The target was 1-phosphofructokinase from Ruminococcus flavefaciens.

Target sequence: MSIFRTDSILLKPNDRELGEIFGAELTTPEQAAGYAEKLRGMGARNVLLSMAEKGAVLLDENGVLHKCGVCSGTVRNSVGAGDSMVAGFVAGAVNGDYDYALKLGTACGGATVFSDGLAKRPLIDELMKQL

Starting minibinder sequence: SNAEVMRKILDIFLDVAKGQGYSLARLKRIFLMALRVVSGEFDETAELLGYIKGVIAELEKEIEEFHRSQ

Folding the sequences together gives this model.
Amino acid sequence: MSIFRTDSILLKPNDRELGEIFGAELTTPEQAAGYAEKLRGMGARNVLLSMAEKGAVLLDENGVLHKCGVCSGTVRNSVGAGDSMVAGFVAGAVNGDYDYALKLGTACGGATVFSDGLAKRPLIDELMKQL
Amino acid sequence: SNAEVMRKILDIFLDVAKGQGYSLARLKRIFLMALRVVSGEFDETAELLGYIKGVIAELEKEIEEFHRSQ
């Protein structure tokens, strides 16, 4: 029995993983959208690709592309930003609003980068206003 | 309700976890952060904190069962 389907609900490769899969770096939202379509064709339901300071894209399970800019702040620690972005996406996706989920994921990732530890809610709320 | 939102988060998170092969420590960290994000949208009370503790215990149990079955 395979309860672990090939079509996972979310796939979020980091830059190294994306380079290993496609041999490329993300530089534009259009390039990211193209790779997201390929990954979704490989079985992923939602694909989240971060371009760091150039923003992020989400190709959702309905084939709709969402784009989000970048949060501004002073970089303190990039450790855990990807995990924070996944966490924000999961929290934001509970009602199926994938544009909101992308923004919340981006804000959570940004808050972690601008903090000396895991993101705190007041900073996340402030960063959501930028998006 | 808070319980309904937390259950939806748990269901989504378990689906992500099963598909990604994350370590137990990474899964717990991501889940705790998602709960902190959601709980900040509700008034914090002893009731909410008790519910969160229960959900975390359920998640740890599910993750242990998943790893034991490998």

The structures and binding effects here are all model predictions, and experiments might show something different.

The first variant changed the binder's Ile9 to Ala, Glu41 to Asn and Phe66 to Tyr. Ile9 had rested against target Val94, Glu41 had formed a salt bridge with target Arg121, and Phe66 had no steady contact. The variant ranked lower and could not be placed confidently on the target. Lost hydrophobic packing may have contributed, though no change was tested alone. The starting design remained the incumbent, the best so far and the base for the next variant.

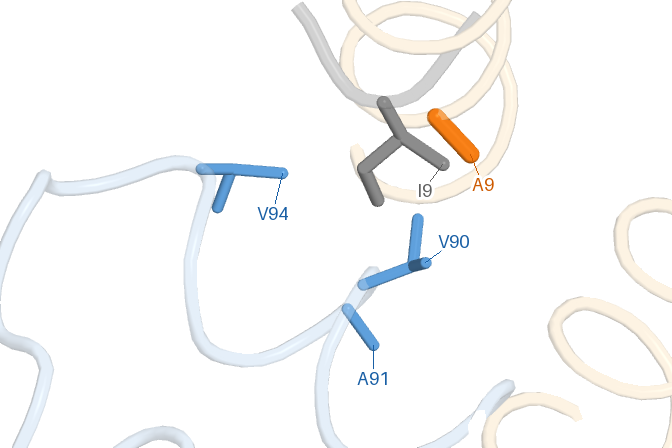
Ile9 to Ala, with the old side chain gray, the new one orange, and target Val90, Ala91 and Val94 blue. Only one of the repeated predictions is pictured each time, with dashes for its possible hydrogen bonds; the text counts only contacts that most of the models share.

Next came Ala3 to Glu, away from the interface, and Asp15 to Glu. Asp15 had touched target Ile9 and paired with target Arg45. Predicted binding was essentially unchanged, so the incumbent stayed. Glu15 kept the packing but lost the salt bridge, suggesting that this charge pair mattered little.

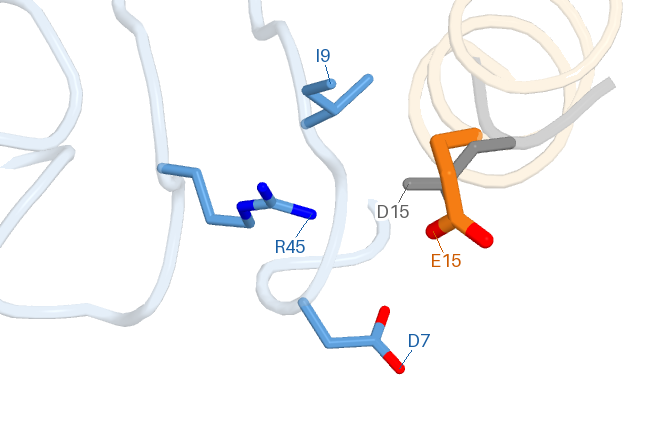
Asp15 to Glu beside target Asp7, Ile9 and Arg45.

Asp15 to Glu was then combined with Ala34 to Leu and Glu41 to Asp. Ala34, in the binder's second helix, had sat against target Ala87, while the two acids had paired with target Arg45 and Arg121. This variant ranked far higher and became the incumbent. Leu34 reached target Val90 and Ala91, both salt bridges disappeared, and binder Arg36 gained a hydrogen bond to the backbone of target Leu118. Leucine may have covered the hydrophobic surface better, but its contribution was not isolated.

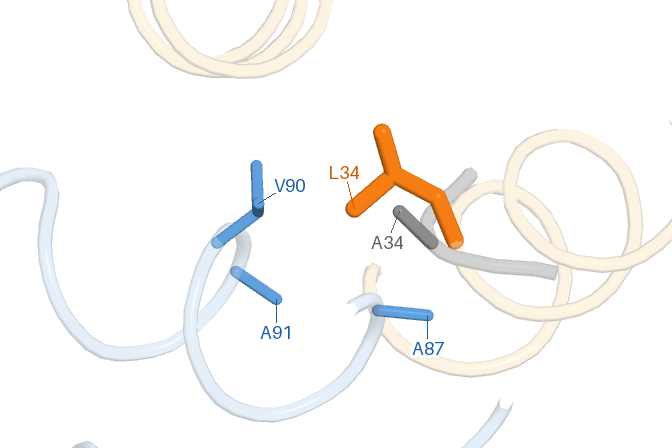
Ala34 to Leu near target Ala87, Val90 and Ala91.

Two neighbors in the second helix changed together, Arg29 to Lys and Ile30 to Asn. Arg29 had paired with target Asp83 and touched Leu118, while Ile30 had lain across target Asp83, Val86 and Ala87. The changes were predicted to impair binding and were dropped. Lys29 lost the salt bridge, and Asn30 hydrogen-bonded to the Asp83 backbone but left Val86 and Ala87. The new bond apparently could not offset those losses.

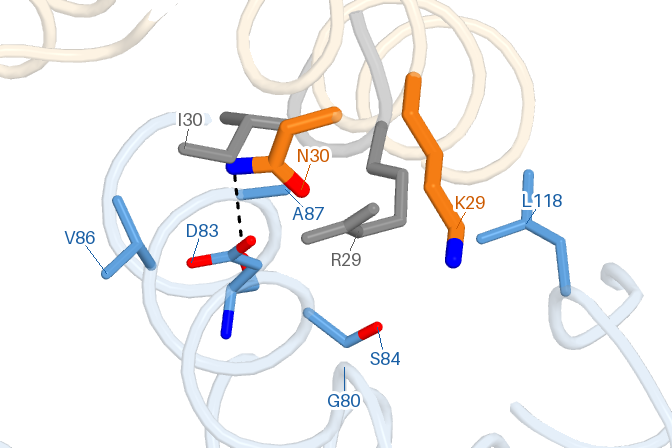
Ile30 to Asn and Arg29 to Lys, with target Asp83, Val86, Ala87 and Leu118.

Another variant carried Leu34 to Ala, Thr45 to Ser and Lys61 to Arg. Only Leu34 had steadily touched the target, at Val90 and Ala91. It ranked lower than the incumbent. Ala34 settled on target Ala87, and binder Arg36 lost its hydrogen bonds to the target backbone, but the cost could not be assigned to alanine alone.

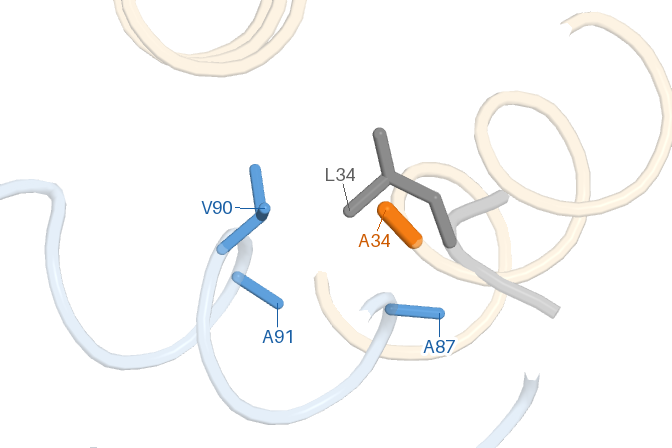
Leu34 to Ala facing target Ala87, Val90 and Ala91.

Lys8 to Leu, Glu15 to Asp and Ile30 to Arg followed. On the target, Lys8 had touched Val94, Glu15 had touched Ile9, and Ile30 had covered Asp83, Val86 and Ala87. The set was predicted to impair binding severely, and no reliable pose emerged. A long, charged arginine probably suited the hydrophobic Val86 and Ala87 poorly, even with an aspartate nearby.

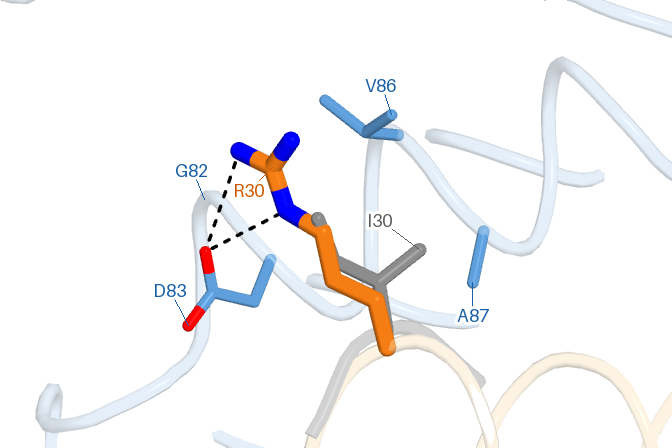
Ile30 to Arg among target Asp83, Val86 and Ala87.

Leu34 to Ala then appeared with Glu44 to Pro in a loop and Val55 to Leu in the third helix. Leu34 had met target Val90 and Ala91, while the others had no steady contacts. The variant ranked far higher and took over as incumbent. Ala34 touched target Ala87, and binder Phe13, Val16 and Val37 gained contacts with target Val90, Leu10 and Cys108, respectively. Since the same alanine had ranked lower in other company, the difference likely lay with its partners. Proline may have stiffened the loop, or Leu55 may have adjusted the packing between helices.

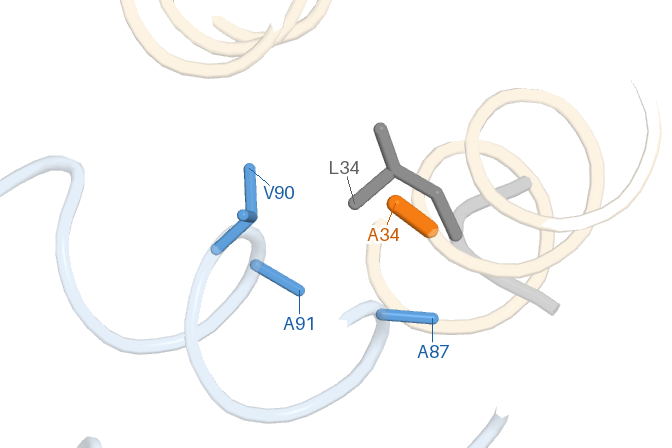
Leu34 to Ala, shown with target Ala87, Val90 and Ala91.

The next changes were Phe13 to Ala, Gly19 to Asn and Ile30 to Asn. Phe13 had leaned on target Val90, Gly19 had grazed target Phe4, Arg5 and Ser8, and Ile30 still occupied its patch around target Val86. This combination ranked far lower, with no dependable placement. Removing two large hydrophobic side chains plausibly undermined the binding face.

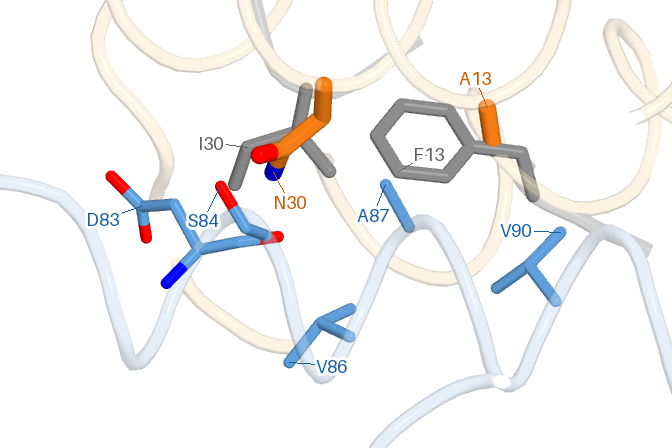
Ile30 to Asn and Phe13 to Ala near target Asp83, Val86, Ala87 and Val90.

Val5 to Ala, Gly19 to Phe and Glu58 to Arg were tried together. Val5 had brushed target Val94, Gly19 had skimmed the target's N-terminal segment, and Glu58 had no steady partner. The variant was predicted to impair binding. Phe19 packed against target Thr6, Asp7 and Ser8, but binder Ile12, Glu15 and Val16 lost contact with target Val94, Ile9 and Leu10, respectively. The bulky ring may have nudged the first helix out of place.

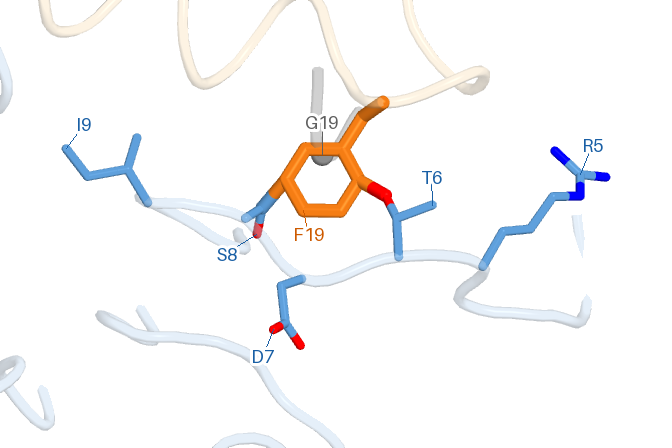
Gly19 to Phe alongside target Arg5, Thr6, Asp7 and Ser8.

In the following variant, binder Ile9 changed to Leu, Tyr22 to Met and Met33 to Ser. Ile9 had contacted target Ala91 and Val94, Tyr22 had just reached target Val86, and Met33 had covered target Ser84 and Ala87. It ranked lower. Leu9 traded Ala91 for target Val90, Met22 made no steady contact, and Ser33 only grazed Ala87. Small, polar serine probably could not replace methionine's packing.

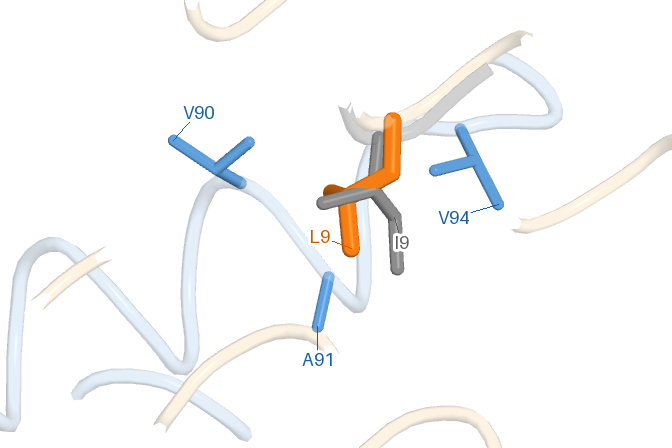
Binder Ile9 to Leu against target Val90, Ala91 and Val94.

Ile9 to Leu was also combined with Glu15 to Phe and Ile30 to Arg. The old residues had touched the target at Ala91 and Val94, at Ile9, and around Val86, respectively. The variant fell far below the incumbent, and its pose was uncertain. Arginine at position 30 was again a suspect, though again not the only change.

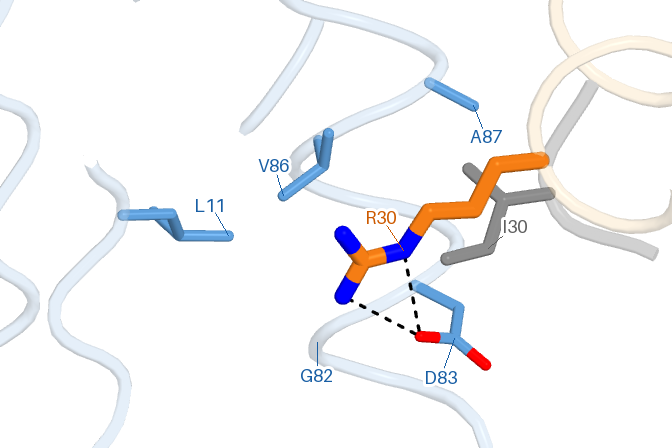
Ile30 to Arg with target Leu11, Asp83, Val86 and Ala87.

Then came Glu15 to Ile, Lys18 to Glu and Val38 to Asp. Glu15 had rested on target Ile9, Lys18 had made a backbone hydrogen bond with target Arg5, and Val38 had touched target Ala91. These changes were predicted to impair binding greatly and gave no trustworthy complex. One likely cost was burying aspartate's charge against an alanine, which offers nothing in exchange for lost water.

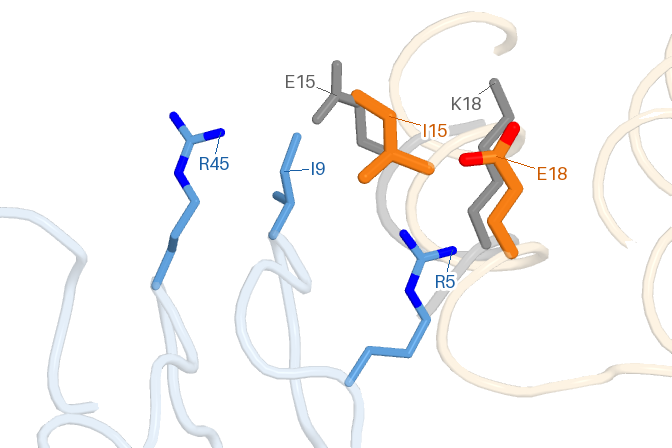
Glu15 to Ile and Lys18 to Glu near target Arg5, Ile9 and Arg45.

Another set comprised Ile30 to Leu, Val37 to Leu and Gln70 to Lys. Ile30 had spanned target Asp83, Val86 and Ala87, Val37 had nestled among target Ala91, Leu104 and Cys108, and Gln70 had brushed target Arg5. The variant ranked far lower. Leu30 kept only Asp83, Leu37 lost Leu104 while retaining a backbone hydrogen bond with target Arg121, and Lys70 had no steady contact. Both leucines preserved hydrophobic character, so side-chain shape seemed to matter at one or both sites.

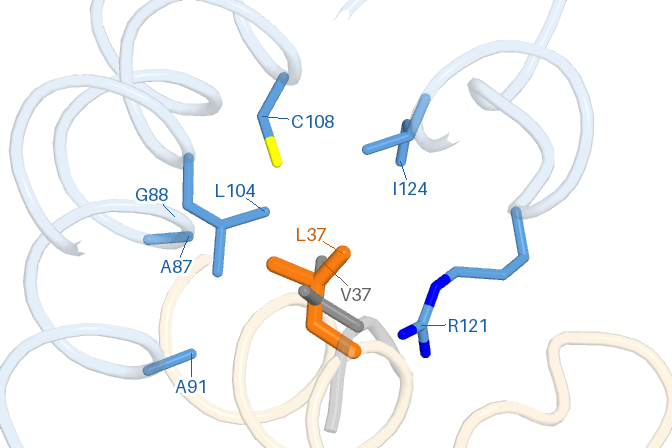
Val37 to Leu among target Ala91, Leu104, Cys108 and Arg121.

Glu15 to Asp, Ala34 to Lys and Phe66 to Tyr replaced residues that had touched target Ile9, Ala87 and Arg5, respectively. They were predicted to impair binding sharply, leaving the binder without a clear placement. Position 34 had accommodated alanine and leucine, so lysine's charge on this nonpolar surface was a plausible cause.

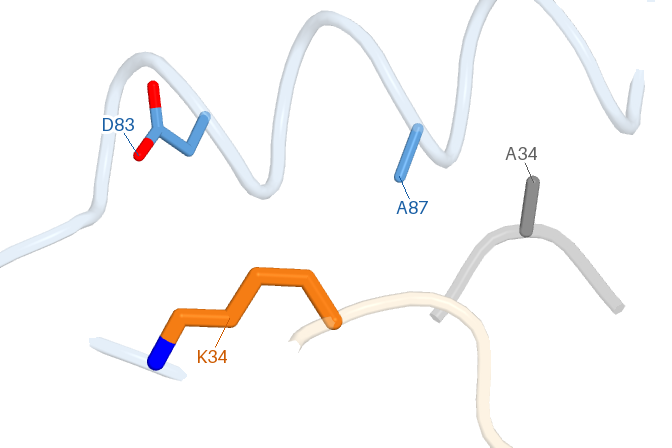
Ala34 to Lys, laid onto the earlier design's pose, with target Asp83 and Ala87.

Ala3 to Glu in the first helix was paired with Leu27 to Ala in the second. Neither old residue had steadily touched the target. The pair was predicted to improve binding, and this variant became the incumbent. The new residues made no steady contacts either, while binder Gln20 lost a hydrogen bond to the backbone of target Leu10 and binder Arg26 lost packing against target Asp83. The contacts did not explain the gain.

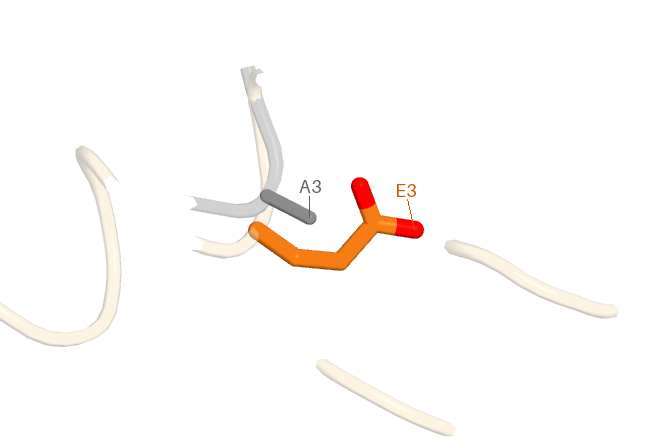
Ala3 to Glu, with no target residue close enough to draw.

Glu15 to Asp, Gly19 to Phe and Asp41 to Glu came next. Glu15 had lain against target Ile9, Gly19 had skimmed target Arg5 and Ser8, and Asp41 had grazed target Lys120 and Arg121. The variant ranked about level with the incumbent and was not kept. Asp15 added a hydrogen bond to the backbone of target Ile9, Phe19 met target Ile3, Arg5, Ser8 and Leu11, and Glu41 had no steady partner. Binder Phe66 lost target Arg5, perhaps offsetting the new contacts.

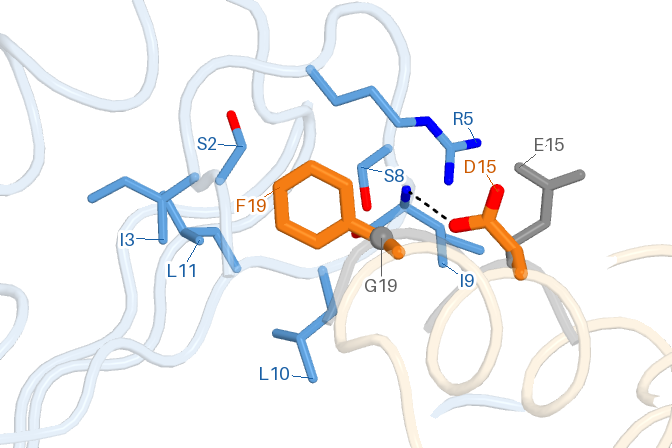
Gly19 to Phe and Glu15 to Asp beside target Ile3, Arg5, Ser8, Ile9 and Leu11.

The best design overall ranked far higher than the start and had a confidently predicted interface. It carried Ala3 to Glu, Asp15 to Glu, Leu27 to Ala, Glu41 to Asp, Glu44 to Pro and Val55 to Leu.

Final sequence: SNEEVMRKILDIFLEVAKGQGYSLARAKRIFLMALRVVSGDFDPTAELLGYIKGLIAELEKEIEEFHRSQ

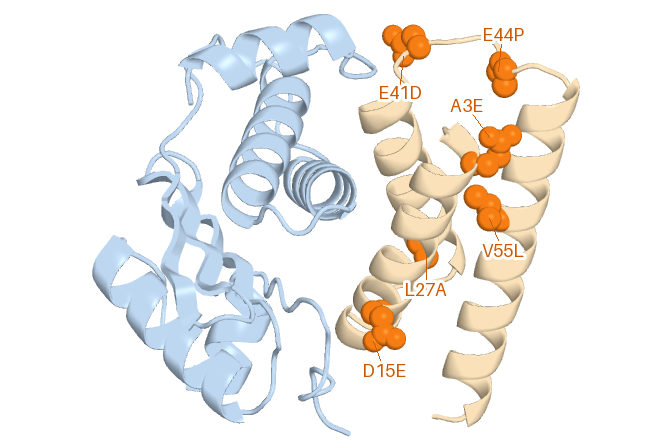
The final complex, with the target pale blue, the binder pale orange and side chains that differ from the start as orange spheres.

The predictions favored a closely fitted hydrophobic face over the target helix running from Asp83 to Val94. Binder Ile9, Ile12 and Phe13 covered the Val90 to Val94 end, while binder Ile30, Met33, Ala34 and Val38 lined the stretch from Asp83 to Ala91. Binder Val37 reached across to target Leu104 and Cys108. At the edges, the binder's positive Arg26 and Arg29 paired with target Asp83, its Glu15 and Val16 met the target's Ile9 and Leu10 loop, and its Phe66 rested on target Arg5.

Most retained changes lay outside that face, so the supporting loops and helices appeared worth varying, whereas salt bridges to target Arg45 and Arg121 seemed dispensable and bulk at binder position 19 brought no evident gain. Although changes always came in groups, the predictions favored keeping the binder's beta-branched Ile30 and Val37, large hydrophobic side chains at 13 and 33, and a nonpolar one at 34, while avoiding polar replacements at 30 and charges at 34 or 38.